# A nanobody against the helix-and-loop surface of an archaeal arsenate reductase

The binder covers a patch of an archaeal arsenate reductase made up of a helix, the loop that follows it and a neighboring stretch of chain. The surface mixes acidic and hydrophobic side chains.

Target sequence: MTFVYLYHYNRCSKSRQALQFLSDQSVSFELIDYHASPPSVETICDLIARSNHEPIEFVRKSSDLEFKPSGTLTDIATFLYTNPQHLQRPIIDVGTHVIIARPLKLLAVIPRFSSMFTDQ

Starting nanobody (VHH): DVQLQESGGGLVQAGGSLRLSCAASGSISGIYVMGWWRQAPGKEREFVARIIRGVDTLLADSVKGRFTISIDSAENTLALQMNRLKPEDTAVYYCFALKDRWYWGQGTQVTVSS

All structures and binding outcomes here are computational predictions, and none has been measured. Residues are numbered sequentially along each chain, not by an antibody scheme. Every change is in the binder, and each variant is built from and compared with the incumbent, the best design so far.

## CDR2 and the surrounding contacts

D56S gives a large predicted gain in binding. The starting design cannot be placed reliably on the target, whereas the variant adopts a pose in which S56, in CDR2, hydrogen-bonds to target E42. An aspartate would probably repel that glutamate, while a small, neutral hydroxyl can donate a hydrogen bond to it. This variant becomes the incumbent.

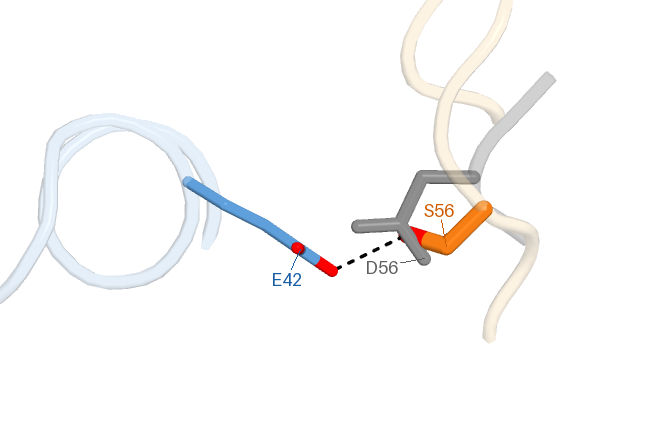
D56S near target E42, with the old binder laid onto the new pose, the old side chain gray, the new one orange and the target residue blue. Here and below, any dashes link polar atoms that lie close in one sampled model; some don't hold up in repeat predictions, and the text doesn't count them.

K99L, in CDR3, is computed to be strongly unfavorable. Binder K99 forms a main-chain hydrogen bond with the backbone of target L73, and the variant has no dependable pose. Leucine could make the same bond, so this contact does not explain the loss.

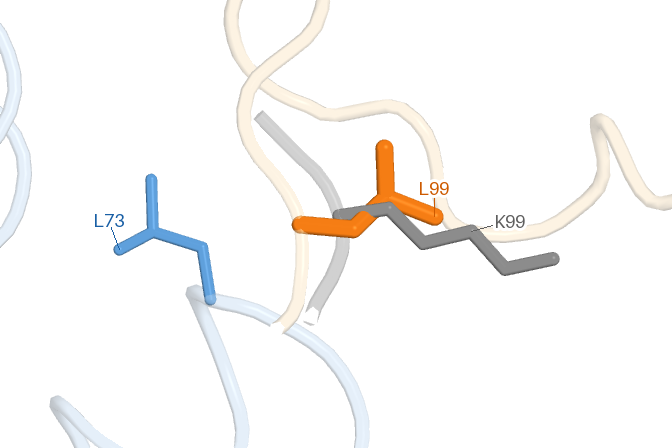
K99L beside target L73.

With Y32M/I52F, computed binding goes down sharply. In the incumbent, Y32 of CDR1 rests against target C45 and T74, and I52 of CDR2 against target E42. The variant's placement is uncertain, and the effects of the two changes cannot be separated.

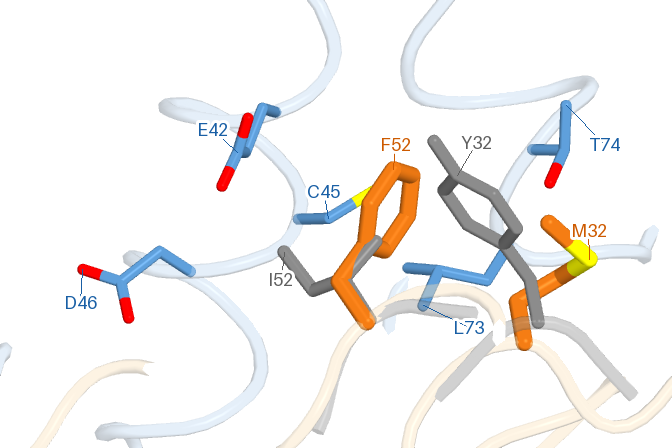
Y32M/I52F with target E42, C45, D46, L73 and T74.

Y32L/L98I is predicted to weaken binding. Binder position 32 keeps target T74 but exchanges C45 for L73, while I98 in CDR3 meets target I48, A49, P55 and L73 just as leucine does. The contacts shift at position 32, but either change could be responsible.

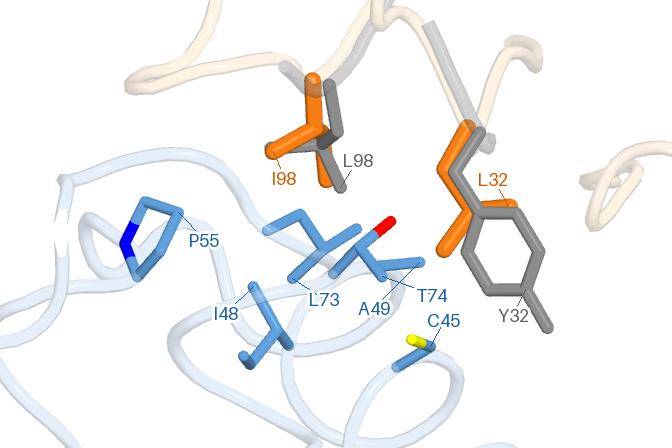
Y32L/L98I with target C45, I48, A49, P55, L73 and T74.

L58W brings a large predicted loss. Binder L58, in CDR2, only grazes target D46 and R50, and with tryptophan no reliable complex emerges. The indole may be too bulky for this margin of the site.

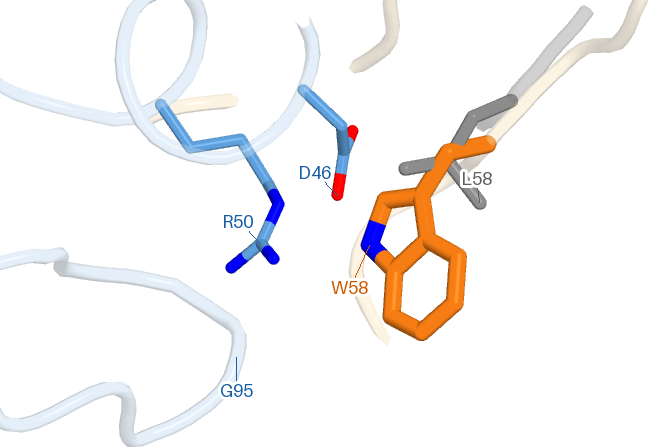
L58W with target D46, R50 and G95.

## The helix end and the hydrophobic patch

Predicted binding is improved by W102K. In CDR3, W102 lies against target A49 and E54 and hydrogen-bonds to the backbone of target H53. K102 bonds to the backbone of target I48 and S51 as well as H53, lies along I48 and E54, and keeps the bond from its own backbone to E54. Lysine's flexible, positive tip plausibly suits the carbonyls exposed where the helix ends. Binder Y32 also gains contact with target L73, and framework W37 with target N52. W102K is carried forward with D56S.

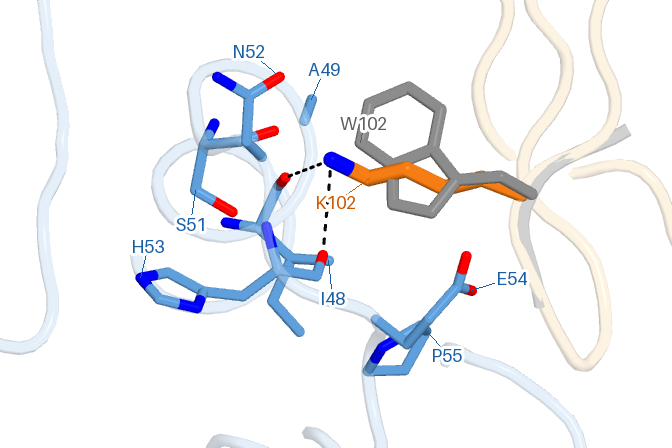
W102K among target I48, A49, S51, N52, H53, E54 and P55.

Y32P leaves predicted binding essentially unchanged. The binder's tyrosine touches target C45, L73 and T74, whereas proline reaches only L73. The aromatic ring appears dispensable in this background, and the incumbent stays.

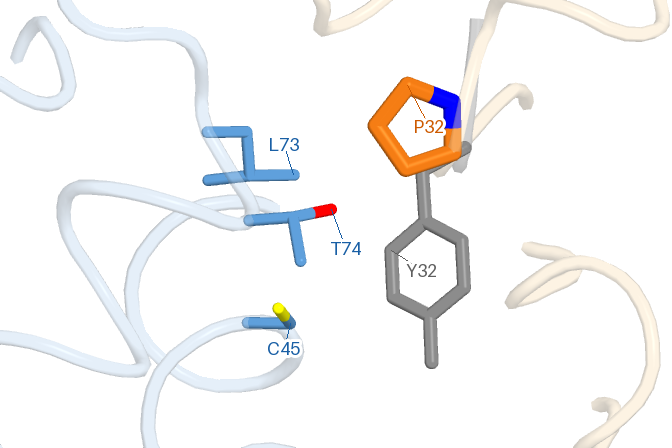
Y32P with target C45, L73 and T74.

L98R is predicted to weaken binding greatly. Binder L98 sits in a hydrophobic patch formed by target I48, A49, P55 and L73, and the arginine variant has no well-defined pose. The likely cause is the cost of burying a long, charged side chain among nonpolar ones.

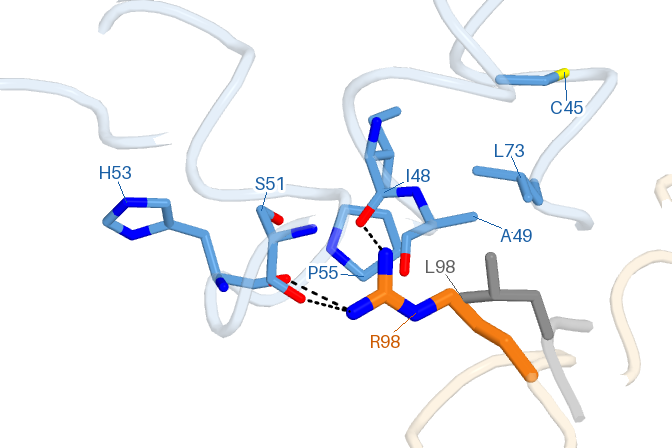
L98R with nearby target residues, including I48, A49, P55 and L73.

## Along the face of the helix

For R50T, in CDR2, the predicted loss is large. Binder R50 lies across target D46 and A49 and forms a salt bridge with D46, while the short, neutral threonine scarcely reaches either. Binder L58 gains contact with target R50, and binder V55 leaves target E42. Losing both the charge pairing and the reach of arginine probably accounts for the result.

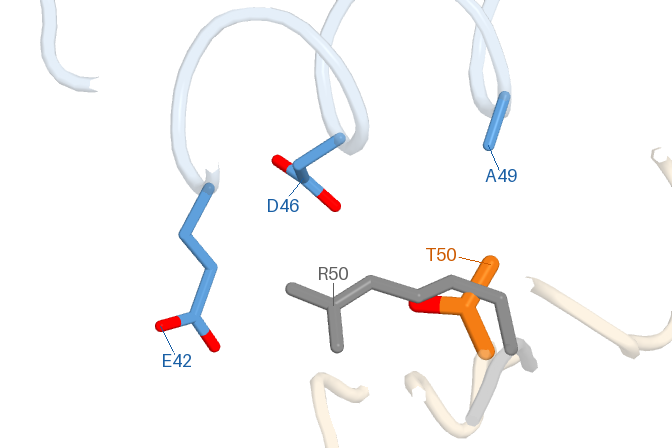
Binder R50T with target E42, D46 and A49.

F96P, in CDR3, is computed to be roughly neutral. Binder F96 touches target A49, and proline makes no lasting contact. The binder also loses the contacts of Y32 with target L73 and L98 with target P55, and the hydrogen bond from W37 to the backbone of target A49. These seem to matter little here, but the change is not kept.

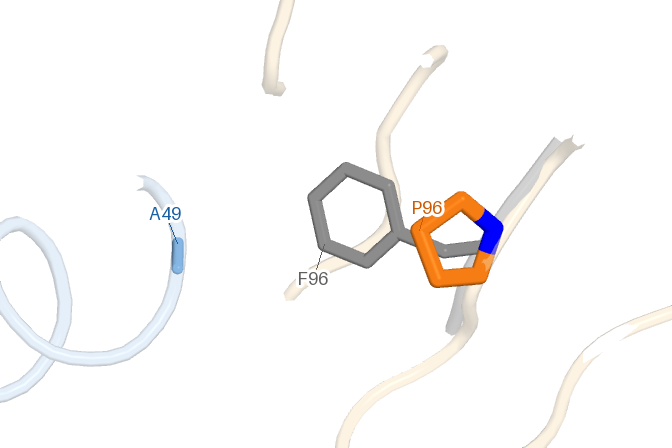
F96P beside target A49.

Predicted binding is reduced by V55N. In CDR2, V55 leans on target E42, whereas asparagine finds no stable partner. Binder V33 also separates from target L73, and target A49 loses its contact with binder R50 and its hydrogen bond with binder W37. The loss may reflect this wider loosening.

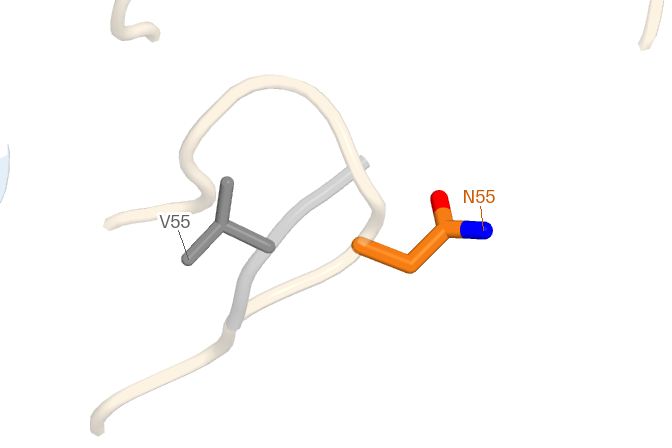
V55N with the old binder laid onto the new pose and no target residue close enough to draw.

Computed binding holds about level with Y32F/V55L. Binder F32 retains target C45, L73 and T74, L55 retains target E42, and I52 gains target D46. Both conservative changes preserve the packing, which suggests that the tyrosine hydroxyl adds little. Neither is carried forward.

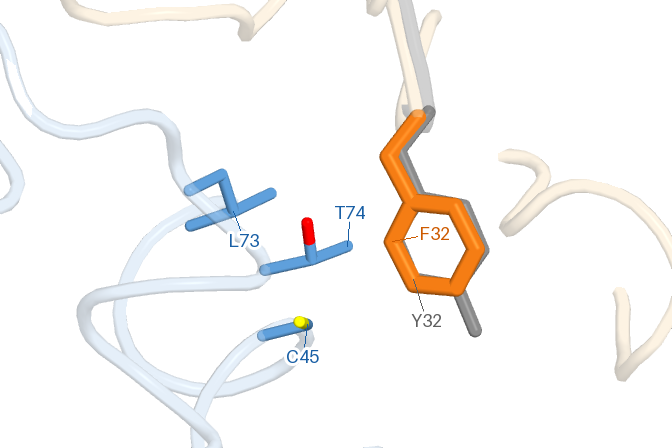
Y32F with target C45, L73 and T74.

R53S/K102R produces no clear predicted gain or loss. Binder position 53, in CDR2, has no persistent target contact with either side chain. R102 keeps the hydrogen bonds to the backbone of target I48, S51 and H53, as might be expected of another cationic donor, but not lysine's packing against I48 and E54. Binder I52 gains target C45 and D46, while W37 loses its bond to target A49 and V55 its contact with target E42. The incumbent stands.

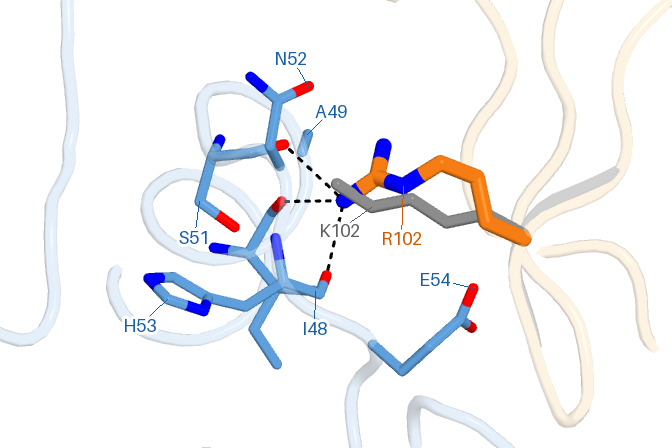
K102R among target I48, A49, S51, N52, H53 and E54.

## CDR3 and CDR2 across the site

L98I/K99L is predicted to strengthen binding. Binder I98 keeps target A49 and L73 but gives up I48 and P55. L99 preserves the main-chain bond with target L73 and adds packing against T72, while binder Y32 loses target L73. The T72 contact may help, but neither change can take sole credit. Before W102K, predicted binding falls with K99L alone and with Y32L/L98I, so the benefit seems to depend on the pairing, the background or both. The pair joins the incumbent.

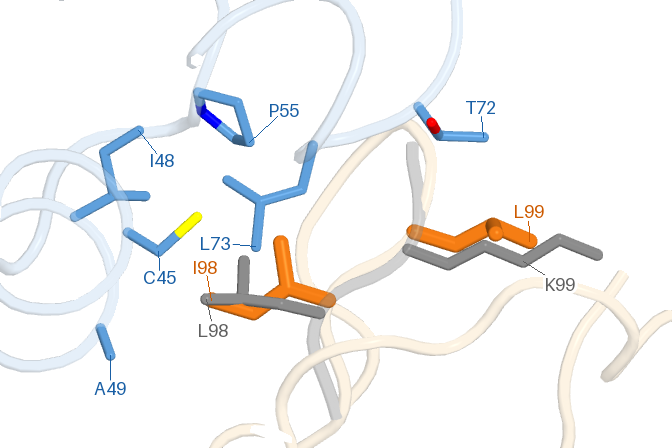
L98I/K99L with target C45, I48, A49, P55, T72 and L73.

S56K/K102Y is computed to be highly unfavorable. It replaces both the serine that bonds to target E42 and the lysine that bonds to the backbone of target I48, S51 and H53, and no trustworthy pose remains. Lysine may be too long at position 56 despite its complementary charge, or tyrosine may fit poorly at the helix end.

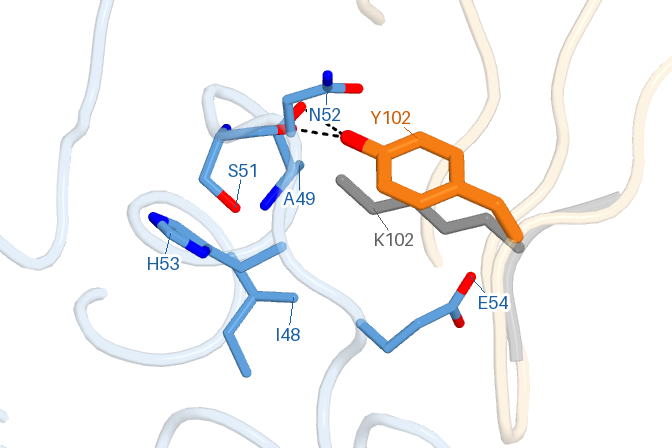
K102Y among target I48, A49, S51, N52, H53 and E54.

With V55K, predicted binding is about the same, and the incumbent is retained. Lysine gives up valine's contact with target E42 and forms no lasting salt bridge. Binder I52 picks up target E42, I98 gains target I48, and L99 loses target T72. Since asparagine and lysine both lose E42, that contact alone is unlikely to explain the V55N result.

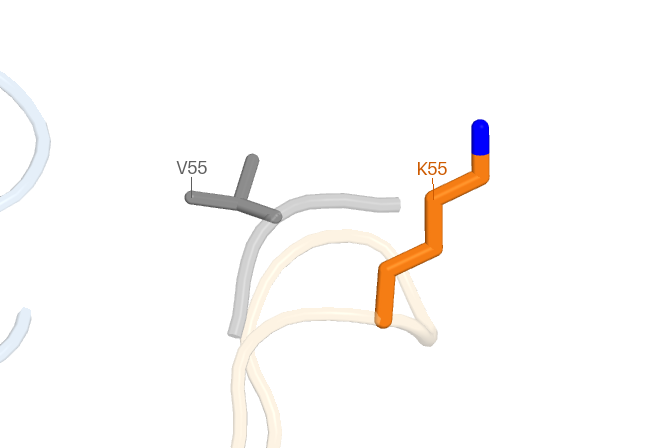
V55K with the old binder laid onto the new pose and no target residue near enough to show.

Computed binding goes down steeply with R50Y. Tyrosine hydrogen-bonds to target D46 and touches target D46, A49 and R50, but cannot form the salt bridge. Binder Y32 and L58 gain contacts with target L73 and R50 respectively, while W37 loses its bond to target A49, F96 leaves that residue, and V55 leaves target E42. Taken with R50T, this points to charge as the property that a neutral side chain, small or large, fails to replace.

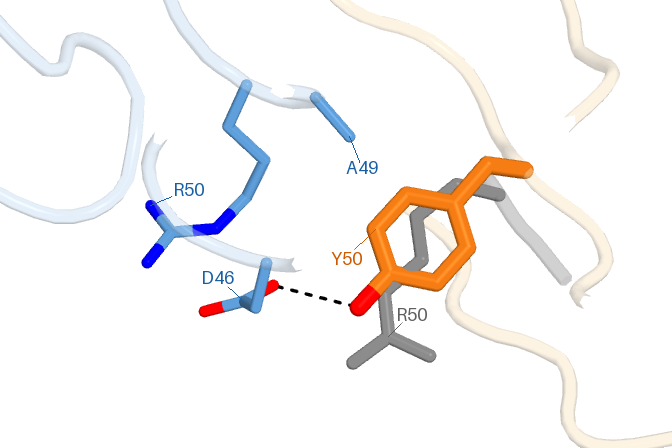
Binder R50Y with target D46, A49 and R50.

F96V makes little difference to predicted binding and is not kept. Like proline, valine lacks phenylalanine's steady contact with target A49. Binder W37 loses its bond to target A49 and L99 its contact with target T72, while L58 gains target R50. The ring again appears unnecessary.

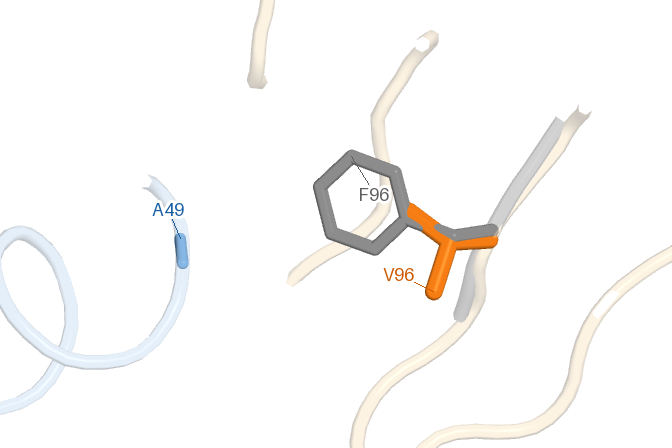
F96V beside target A49.

## The assembled interface

The best design overall is D56S/L98I/K99L/W102K, with a confidently modelled interface and a large predicted gain over the start. Its framework also takes part: W37 bonds to the backbone of target A49 and lies against target R50, S51 and N52, F47 touches target R50, and D61 hydrogen-bonds to target T2.

Final sequence: DVQLQESGGGLVQAGGSLRLSCAASGSISGIYVMGWWRQAPGKEREFVARIIRGVSTLLADSVKGRFTISIDSAENTLALQMNRLKPEDTAVYYCFAILDRKYWGQGTQVTVSS

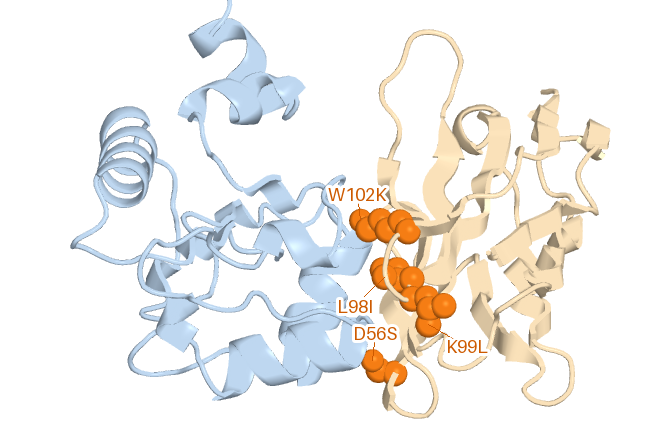
The whole final complex, with the target pale blue, the binder pale orange and the side chains that differ from the start as orange spheres.

The predictions favor a binder that surrounds a hydrophobic contact with well-matched polar ones. They favor a small, neutral hydrogen-bond donor such as serine at binder position 56, facing target E42, and arginine at binder position 50 to pair with target D46. At position 102 they favor lysine, with arginine apparently comparable, to engage the target backbone at the helix end. Position 98 calls for a branched aliphatic side chain against target A49 and L73. Position 99 holds target L73 through its backbone, and leucine there is computed to be favorable only in the company of I98 and K102.

Binder positions 32, 55 and 96 accept some quite different side chains, although asparagine at 55 brings a predicted loss. The predictions argue against an acid at 56, a neutral replacement at 50, arginine at 98 and tryptophan at 58, and against the combinations Y32M/I52F and S56K/K102Y.